A phenylalanine, set in a loop just beyond the end of a helix, lay at the centre of the site addressed here, on a DUF3842 family protein from Desulfotomaculaceae. The binder was a nanobody, numbered sequentially along its chain rather than by an antibody scheme. Every structure and outcome described came from computation, and binding was never measured.

Target sequence: MRIAVVDGQGGGIGKHITEKLRREFPEDVEFLALGTNALATSVMLRAGANEGVTGENAVLYNAGRVDLIVGPISILFPKEIFARF

Starting nanobody: QVQLQESGGGLVQAGGSLRLSCVASGRISSTDLMVWFRQAPGKERKFVAAIGDEQPFYAESVKGRFTISRDNAKNTVHLQMNSLKPEDTAVYYCHSINLLTLDAYWGKGTQVTVSS

Predicted structure:
């Protein structure tokens, strides 16, 4: 099972989500950090994400290759990201 | 405040089936991820299956044998466990996490024992 965490700006919400999910789903669930910028990606990686990618094209590409996408509602608004769930 | 209560555990022979239920005391919404974990004695809690709004997800060890489902009208999640093996022996925990608020709740667990 692969869960993507999406965030932008300073990555604060994505950090919180990643930390919570890492506690709930410790080792056999993979987290992919999808940052709209490099700061957000790095923050989520430090929070416990297994991998990270940055940028709109990378986010769109990887959103089709995960089981679940989680993030702040303002970033989850683009329909292309949600169409896979 | 949500409380989760599991039921349907018990003793079953290898190759048998059990159906676990998890009843929530509050409303389960479309943004809740419902999850089954299991914990064998002396081991870490492991992921078994999850279900979001519609899409189920399974650990590789249970694919094709277990089926997760949810009934939001009854605030209930089920785990149909078929072709049970001794390795499936564990306490099974129901878990909920709301993917927007991150509110999370744990059930108390139900024992499943599979004899050879």
């Amino acid at each position: 099972m692969r869960i993507a965490v999406v965030d932008g700006q300073g990555g604060g919400i994505g950090k919180h989500i990643t930390e919570k999910l890492r506690r709930e789903f410790p080792e056999d669930v993979e987290f992919l950090a999808l940052g709209t910028n490099a700061l957000a990606t790095s923050v989520m990686l430090r929070a416990g994400a297994n991998e990270g990618v940055t940028g709109e094209n990378a986010v769109l590409y990887n959103a089709g290759r995960v089981d679940l996408i989680v993030g702040p509602i303002s970033i989850l608004f683009p329909k292309e990201i949600f169409a896979r769930f | 405040q949500v409380q989760l209560q599991e039921s349907g555990g018990g003793l079953v022979q290898a190759g048998g089936s059990l159906r676990l239920s998890c009843v929530a005391s509050g409303r389960i919404s479309s943004t809740d991820l419902m999850v089954w974990f299991r914990q064998a004695p002396g081991k870490e809690r492991k992921f078994v299956a999850a279900i979001g709004d519609e899409q189920p997800f399974y650990a590789e060890s249970v694919k094709g044998r277990f089926t997760i489902s949810r009934d939001n009208a009854k605030n209930t999640v089920h785990l149909q466990m078929n072709s049970l093996k001794p390795e499936d022996t564990a306490v099974y925990y129901c878990h909920s996490i709301n993917l927007l608020t991150l509110d999370a709740y744990w059930g108390k667990g139900t024992q499943v024992t599979v004899s050879s």

In the starting model, that phenylalanine, target F25, was surrounded by binder L33, V35 and F37. On one side, CDR3 lay along the target helix carrying H16, I17, K20 and E24, with binder H95 and W106 hydrogen-bonded to E24. On the other, CDR2 and framework F47 met target M1.

The first trial, F57→I in CDR2, raised the predicted affinity. Isoleucine kept the ring's contacts with target M1 and D67. Elsewhere, binder A104 gained packing on target E24, while L33 and V35 loosened from F25 and A50 from M1. The smaller side chain may have let the nanobody settle differently. The I57 variant became the working design.

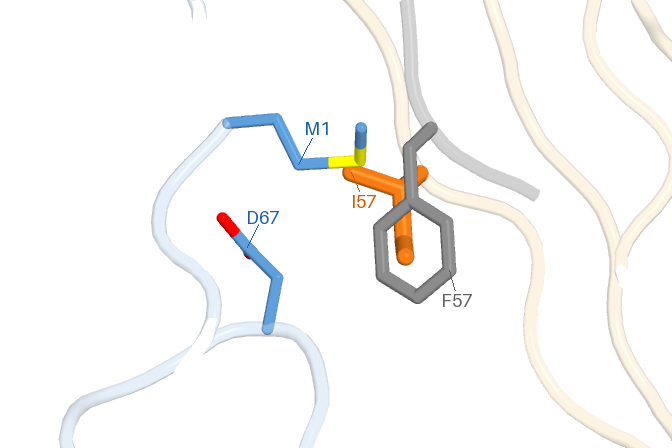
F57→I beside target M1 and D67, with the old side chain gray, the new one orange and target residues blue. Throughout, dashed lines are the polar contacts of just the one model drawn; the discussion ignores those that don't recur across predictions.

Trial 2 combined H95→Y, L100→F and L102→F in CDR3, and the model judged the result far less likely to bind. Binder H95 had rested on target E24 and F25, and L102 on H16, I17 and K20, while L100 had no lasting partner. The variant could not be placed reliably. Larger rings may have crowded the helix, but no single swap could be blamed.

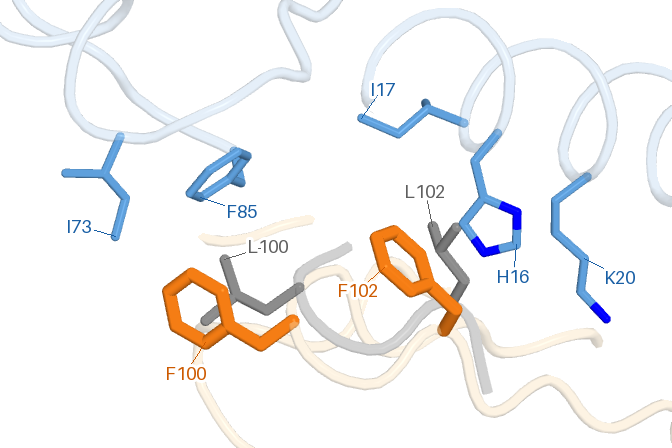
L102→F and L100→F, overlaid on the earlier pose, with target H16, I17, K20, I73 and F85.

T31→S, in trial 3, left predicted affinity essentially unchanged. Neither side chain at this CDR1 position held a contact with the target, so the missing methyl group probably mattered little. The swap was not kept.

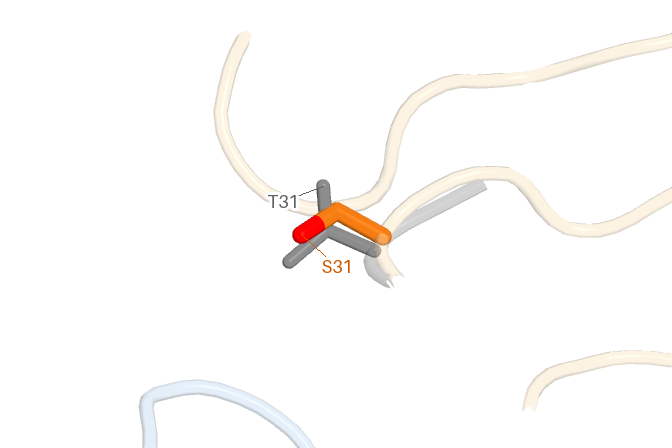
T31→S, with no target residue near enough to be drawn.

With G52→A in trial 4, the nanobody was more likely to bind, by the model. This CDR2 glycine had grazed target F85, and alanine grazed L68 instead. So light a contact hardly explained the gain, although alanine may also have restricted the backbone's flexibility. A52 joined the working design.

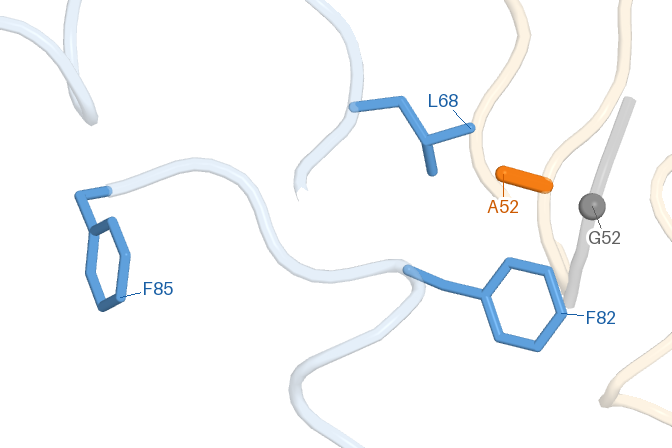
G52→A with target L68, F82 and F85.

Trial 5 made the swap L100→N, and predicted affinity stayed about level. Neither leucine nor asparagine engaged the target consistently, which suggested that this CDR3 position did not need a hydrophobic side chain. The working design retained leucine.

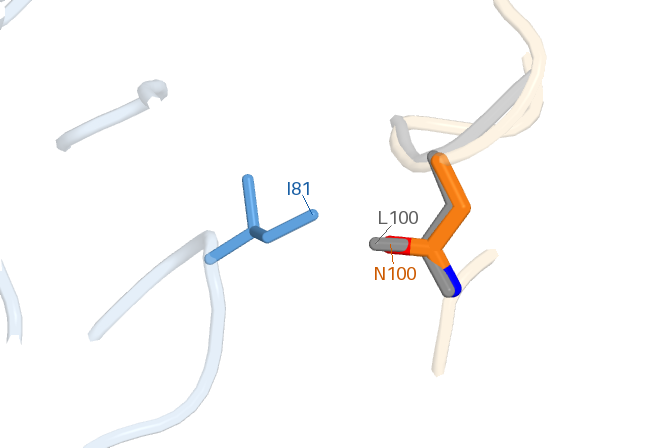
L100→N near target I81.

T31→I, V35→A and I57→V entered together in trial 6, and predicted affinity fell sharply. Binder T31 had been clear of the target, V35 had brushed F25, and I57 had packed against M1 and D67. Afterwards the model found no dependable arrangement of the two chains. Trimming two hydrophobic side chains at once could have loosened the fit, though the individual effects were not separated.

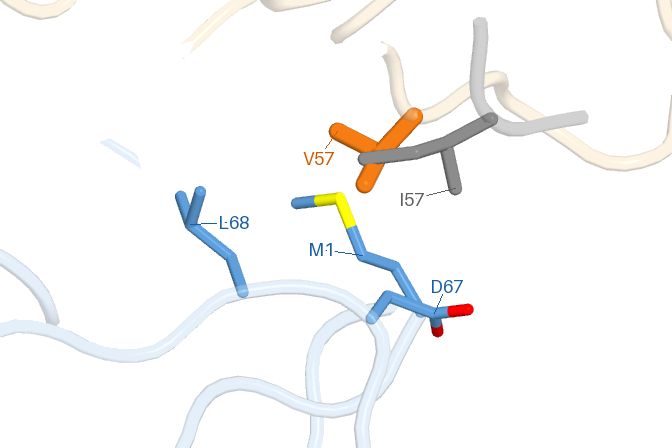
I57→V with target M1, D67 and L68.

In trial 7, H95→K made binding less likely, by the model. Histidine had packed on target E24 and F25, whereas lysine formed a salt bridge with E24 and a hydrogen bond to its backbone. Binder V35 and I97 gained packing on F25, and R45 on P26, but W106 lost its hydrogen bond to E24. The new charge pair apparently did not repay the loss of that bond and of the histidine ring, and H95 stayed.

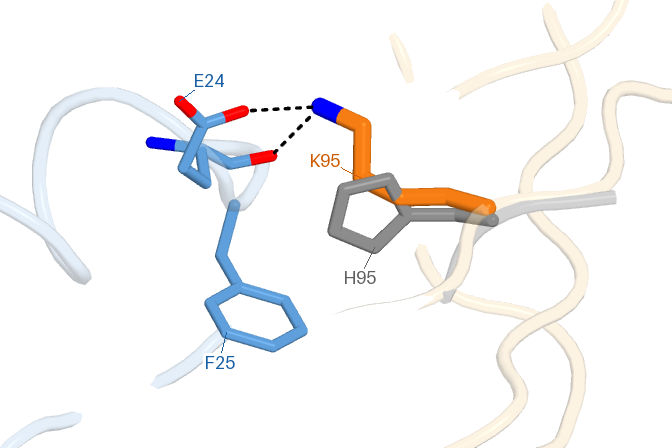
H95→K with target E24 and F25.

Trial 8, A52→M, made no appreciable difference to predicted affinity. Methionine packed on target L68 and F82, where alanine had only skimmed L68, and binder I97 moved against F25. The added contact brought no net benefit, so alanine remained.

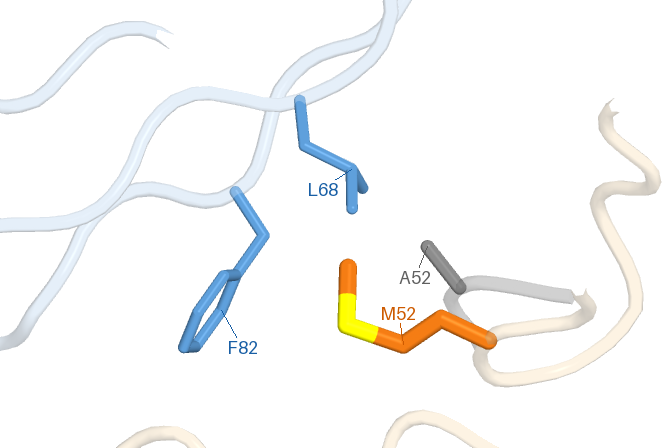
A52→M with target L68 and F82.

After L33→S in trial 9, the modelled affinity was much lower. This CDR1 leucine had spanned target F25 and L68, and with serine the complex had no well-defined geometry. A short, polar side chain presumably could not cover those two hydrophobic residues.

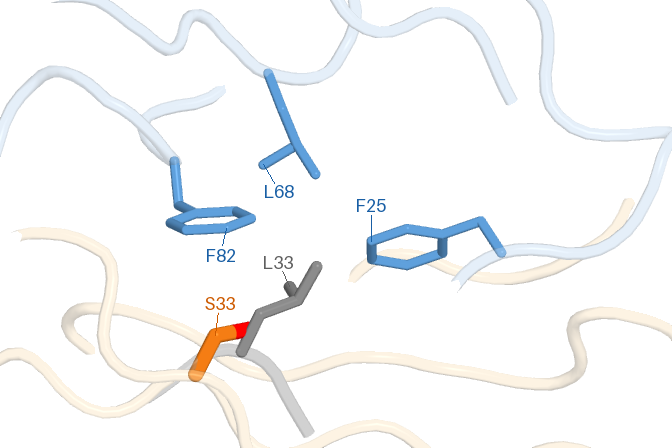
L33→S with target F25, L68 and F82.

Trial 10 shortened a CDR3 side chain, I97→V, and lowered the predicted affinity. Isoleucine had lightly touched target K20, L21 and F25, while valine packed on F25 alone. The extra carbon may have helped by reaching toward the helix, and the working design kept it.

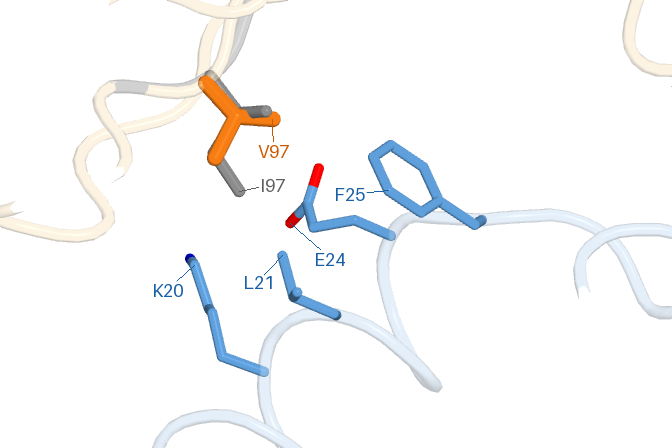
I97→V with target K20, L21, E24 and F25.

L102→S, in trial 11, left the nanobody far less likely to bind, by the model. Leucine had lain against target I17 and K20, but the serine variant lacked a credible docked position. Lysine offers a hydrocarbon stem beneath its charge, so these two residues probably formed a nonpolar patch that serine was too small and polar to cover.

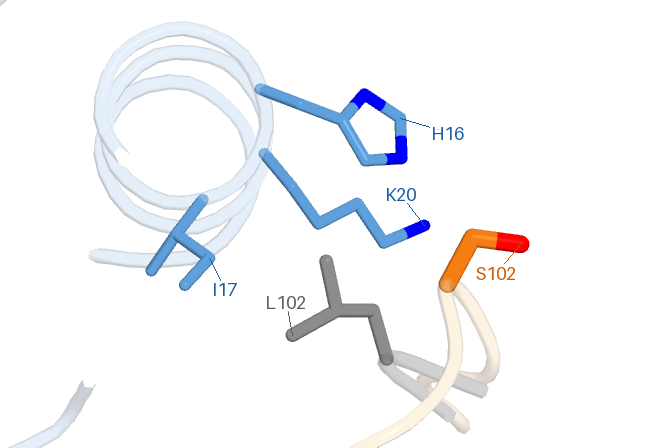
L102→S, overlaid on the earlier pose, with target H16, I17 and K20.

Trial 12 introduced A104→E in CDR3, and predicted affinity dropped steeply. Alanine had sat directly against target E24, and the model could not settle on a complex for its replacement. Glutamate would have brought both bulk and a like charge to that spot, and either could account for the result.

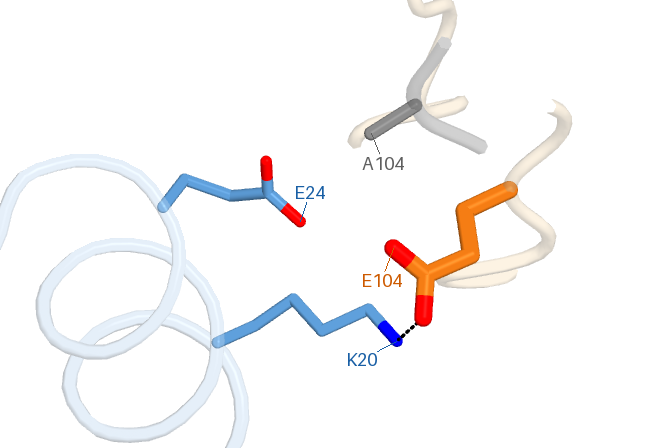
A104→E with target K20 and E24.

For A52→L, in trial 13, the predicted likelihood of binding was much the same. Leucine turned the light touch on target L68 into proper packing, and binder I97 again closed on F25. As with methionine, there seemed to be room for a larger side chain but no reward for it. Alanine was retained.

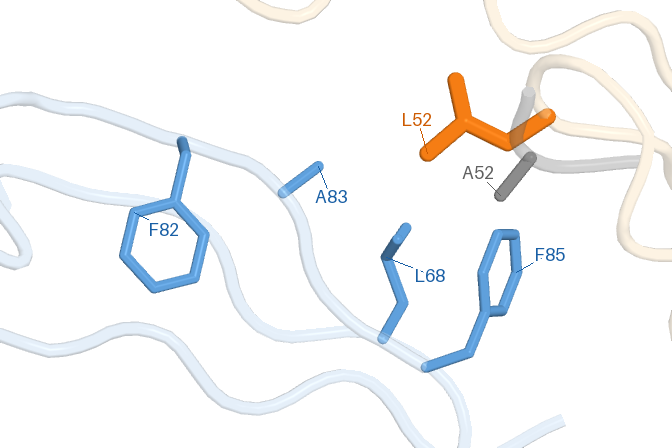
A52→L with target L68, F82, A83 and F85.

Trial 14 joined S30→T, T31→I and L102→Y, giving a lower predicted affinity. Binder positions 30 and 31 had no stable target contact before or after. At 102, tyrosine kept leucine's packing on target I17 but lost that on K20. This made it the likeliest cause, although the swap was not tested alone.

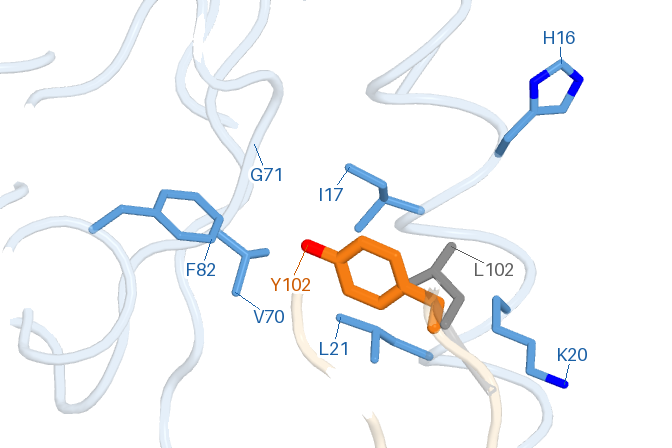
L102→Y with target H16, I17, K20, L21, V70, G71 and F82.

V35→T, Q55→R and L100→N were combined in trial 15, and the model rated the variant more likely to bind. Threonine brushed target F25 as valine had, and position 100 remained free of the target. In CDR2, glutamine had packed on target R84, whereas arginine lay lightly against D67, where opposite charges may have helped, though no salt bridge appeared. Binder L99 lost its packing on target L68. L100→N had been neutral alone, which pointed toward the other two swaps without distinguishing them. All three passed into the working design.

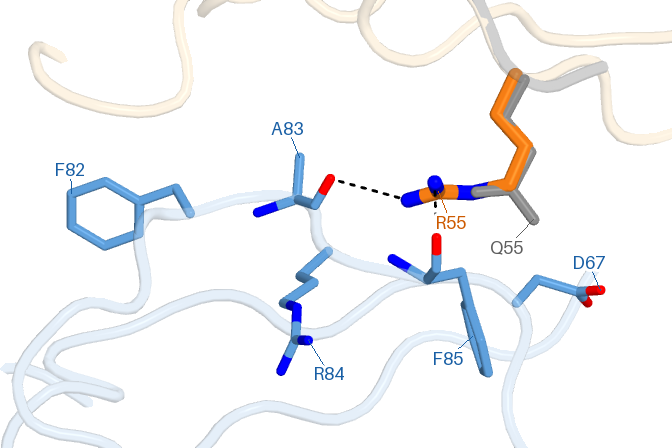
Q55→R with target D67, F82, A83, R84 and F85.

In trial 16, I97→D produced a large fall in predicted affinity. Isoleucine had been in light contact with target K20, L21 and F25, and the aspartate variant yielded no trustworthy placement. Despite the nearby lysine, a carboxylate was probably costly to bury beside L21 and F25, with acidic E24 also close.

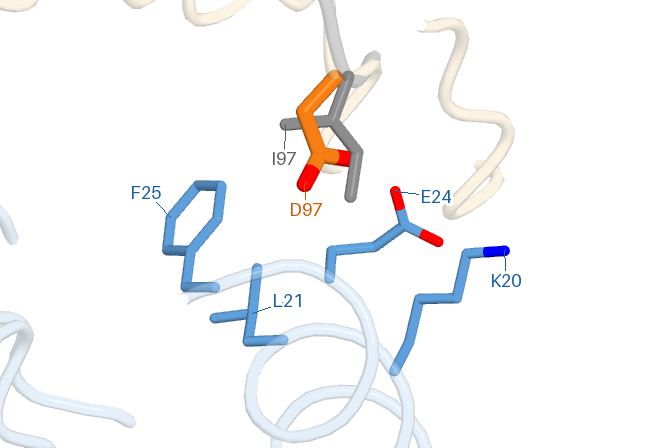
I97→D, overlaid on the earlier pose, with target K20, L21, E24 and F25.

The best design overall was that of trial 15, carrying V35→T, G52→A, Q55→R, F57→I and L100→N. By the model it was far more likely to bind than the starting nanobody, although its interface was predicted with only moderate confidence.

Final nanobody: QVQLQESGGGLVQAGGSLRLSCVASGRISSTDLMTWFRQAPGKERKFVAAIADERPIYAESVKGRFTISRDNAKNTVHLQMNSLKPEDTAVYYCHSINLNTLDAYWGKGTQVTVSS

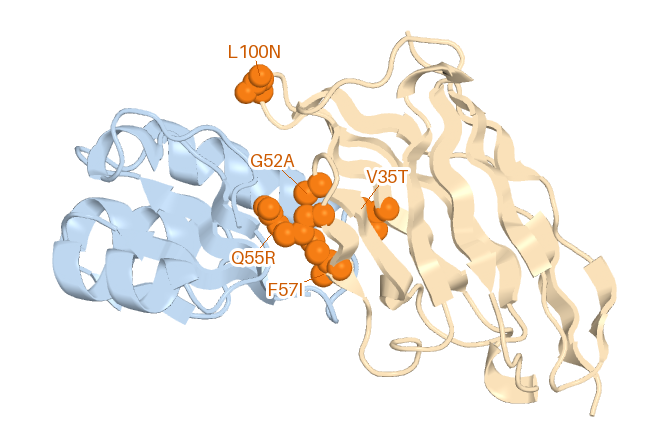
The final complex, with the target pale blue, the binder pale orange and side chains that differ from the start shown as orange spheres.

Taken together, the predictions favored a binder that covered this target's nonpolar patches with medium-sized aliphatic side chains: L33 across target F25 and L68, L102 on I17 and K20, I97 near L21 and F25, and I57 on M1, D67 and L68. Framework F37 and F47 also packed on the target, but were never varied. Around target E24, the preferred arrangement was hydrogen bonding from binder H95 and W106, with a small, uncharged residue at 104. Alanine sufficed at binder position 52, and T35 and R55 were supported only as part of a combination. The changes to avoid, by the model, were serine at 33 or 102, an acid at 97 or 104, valine at 97, lysine at 95 and, less certainly, an aromatic ring at 102.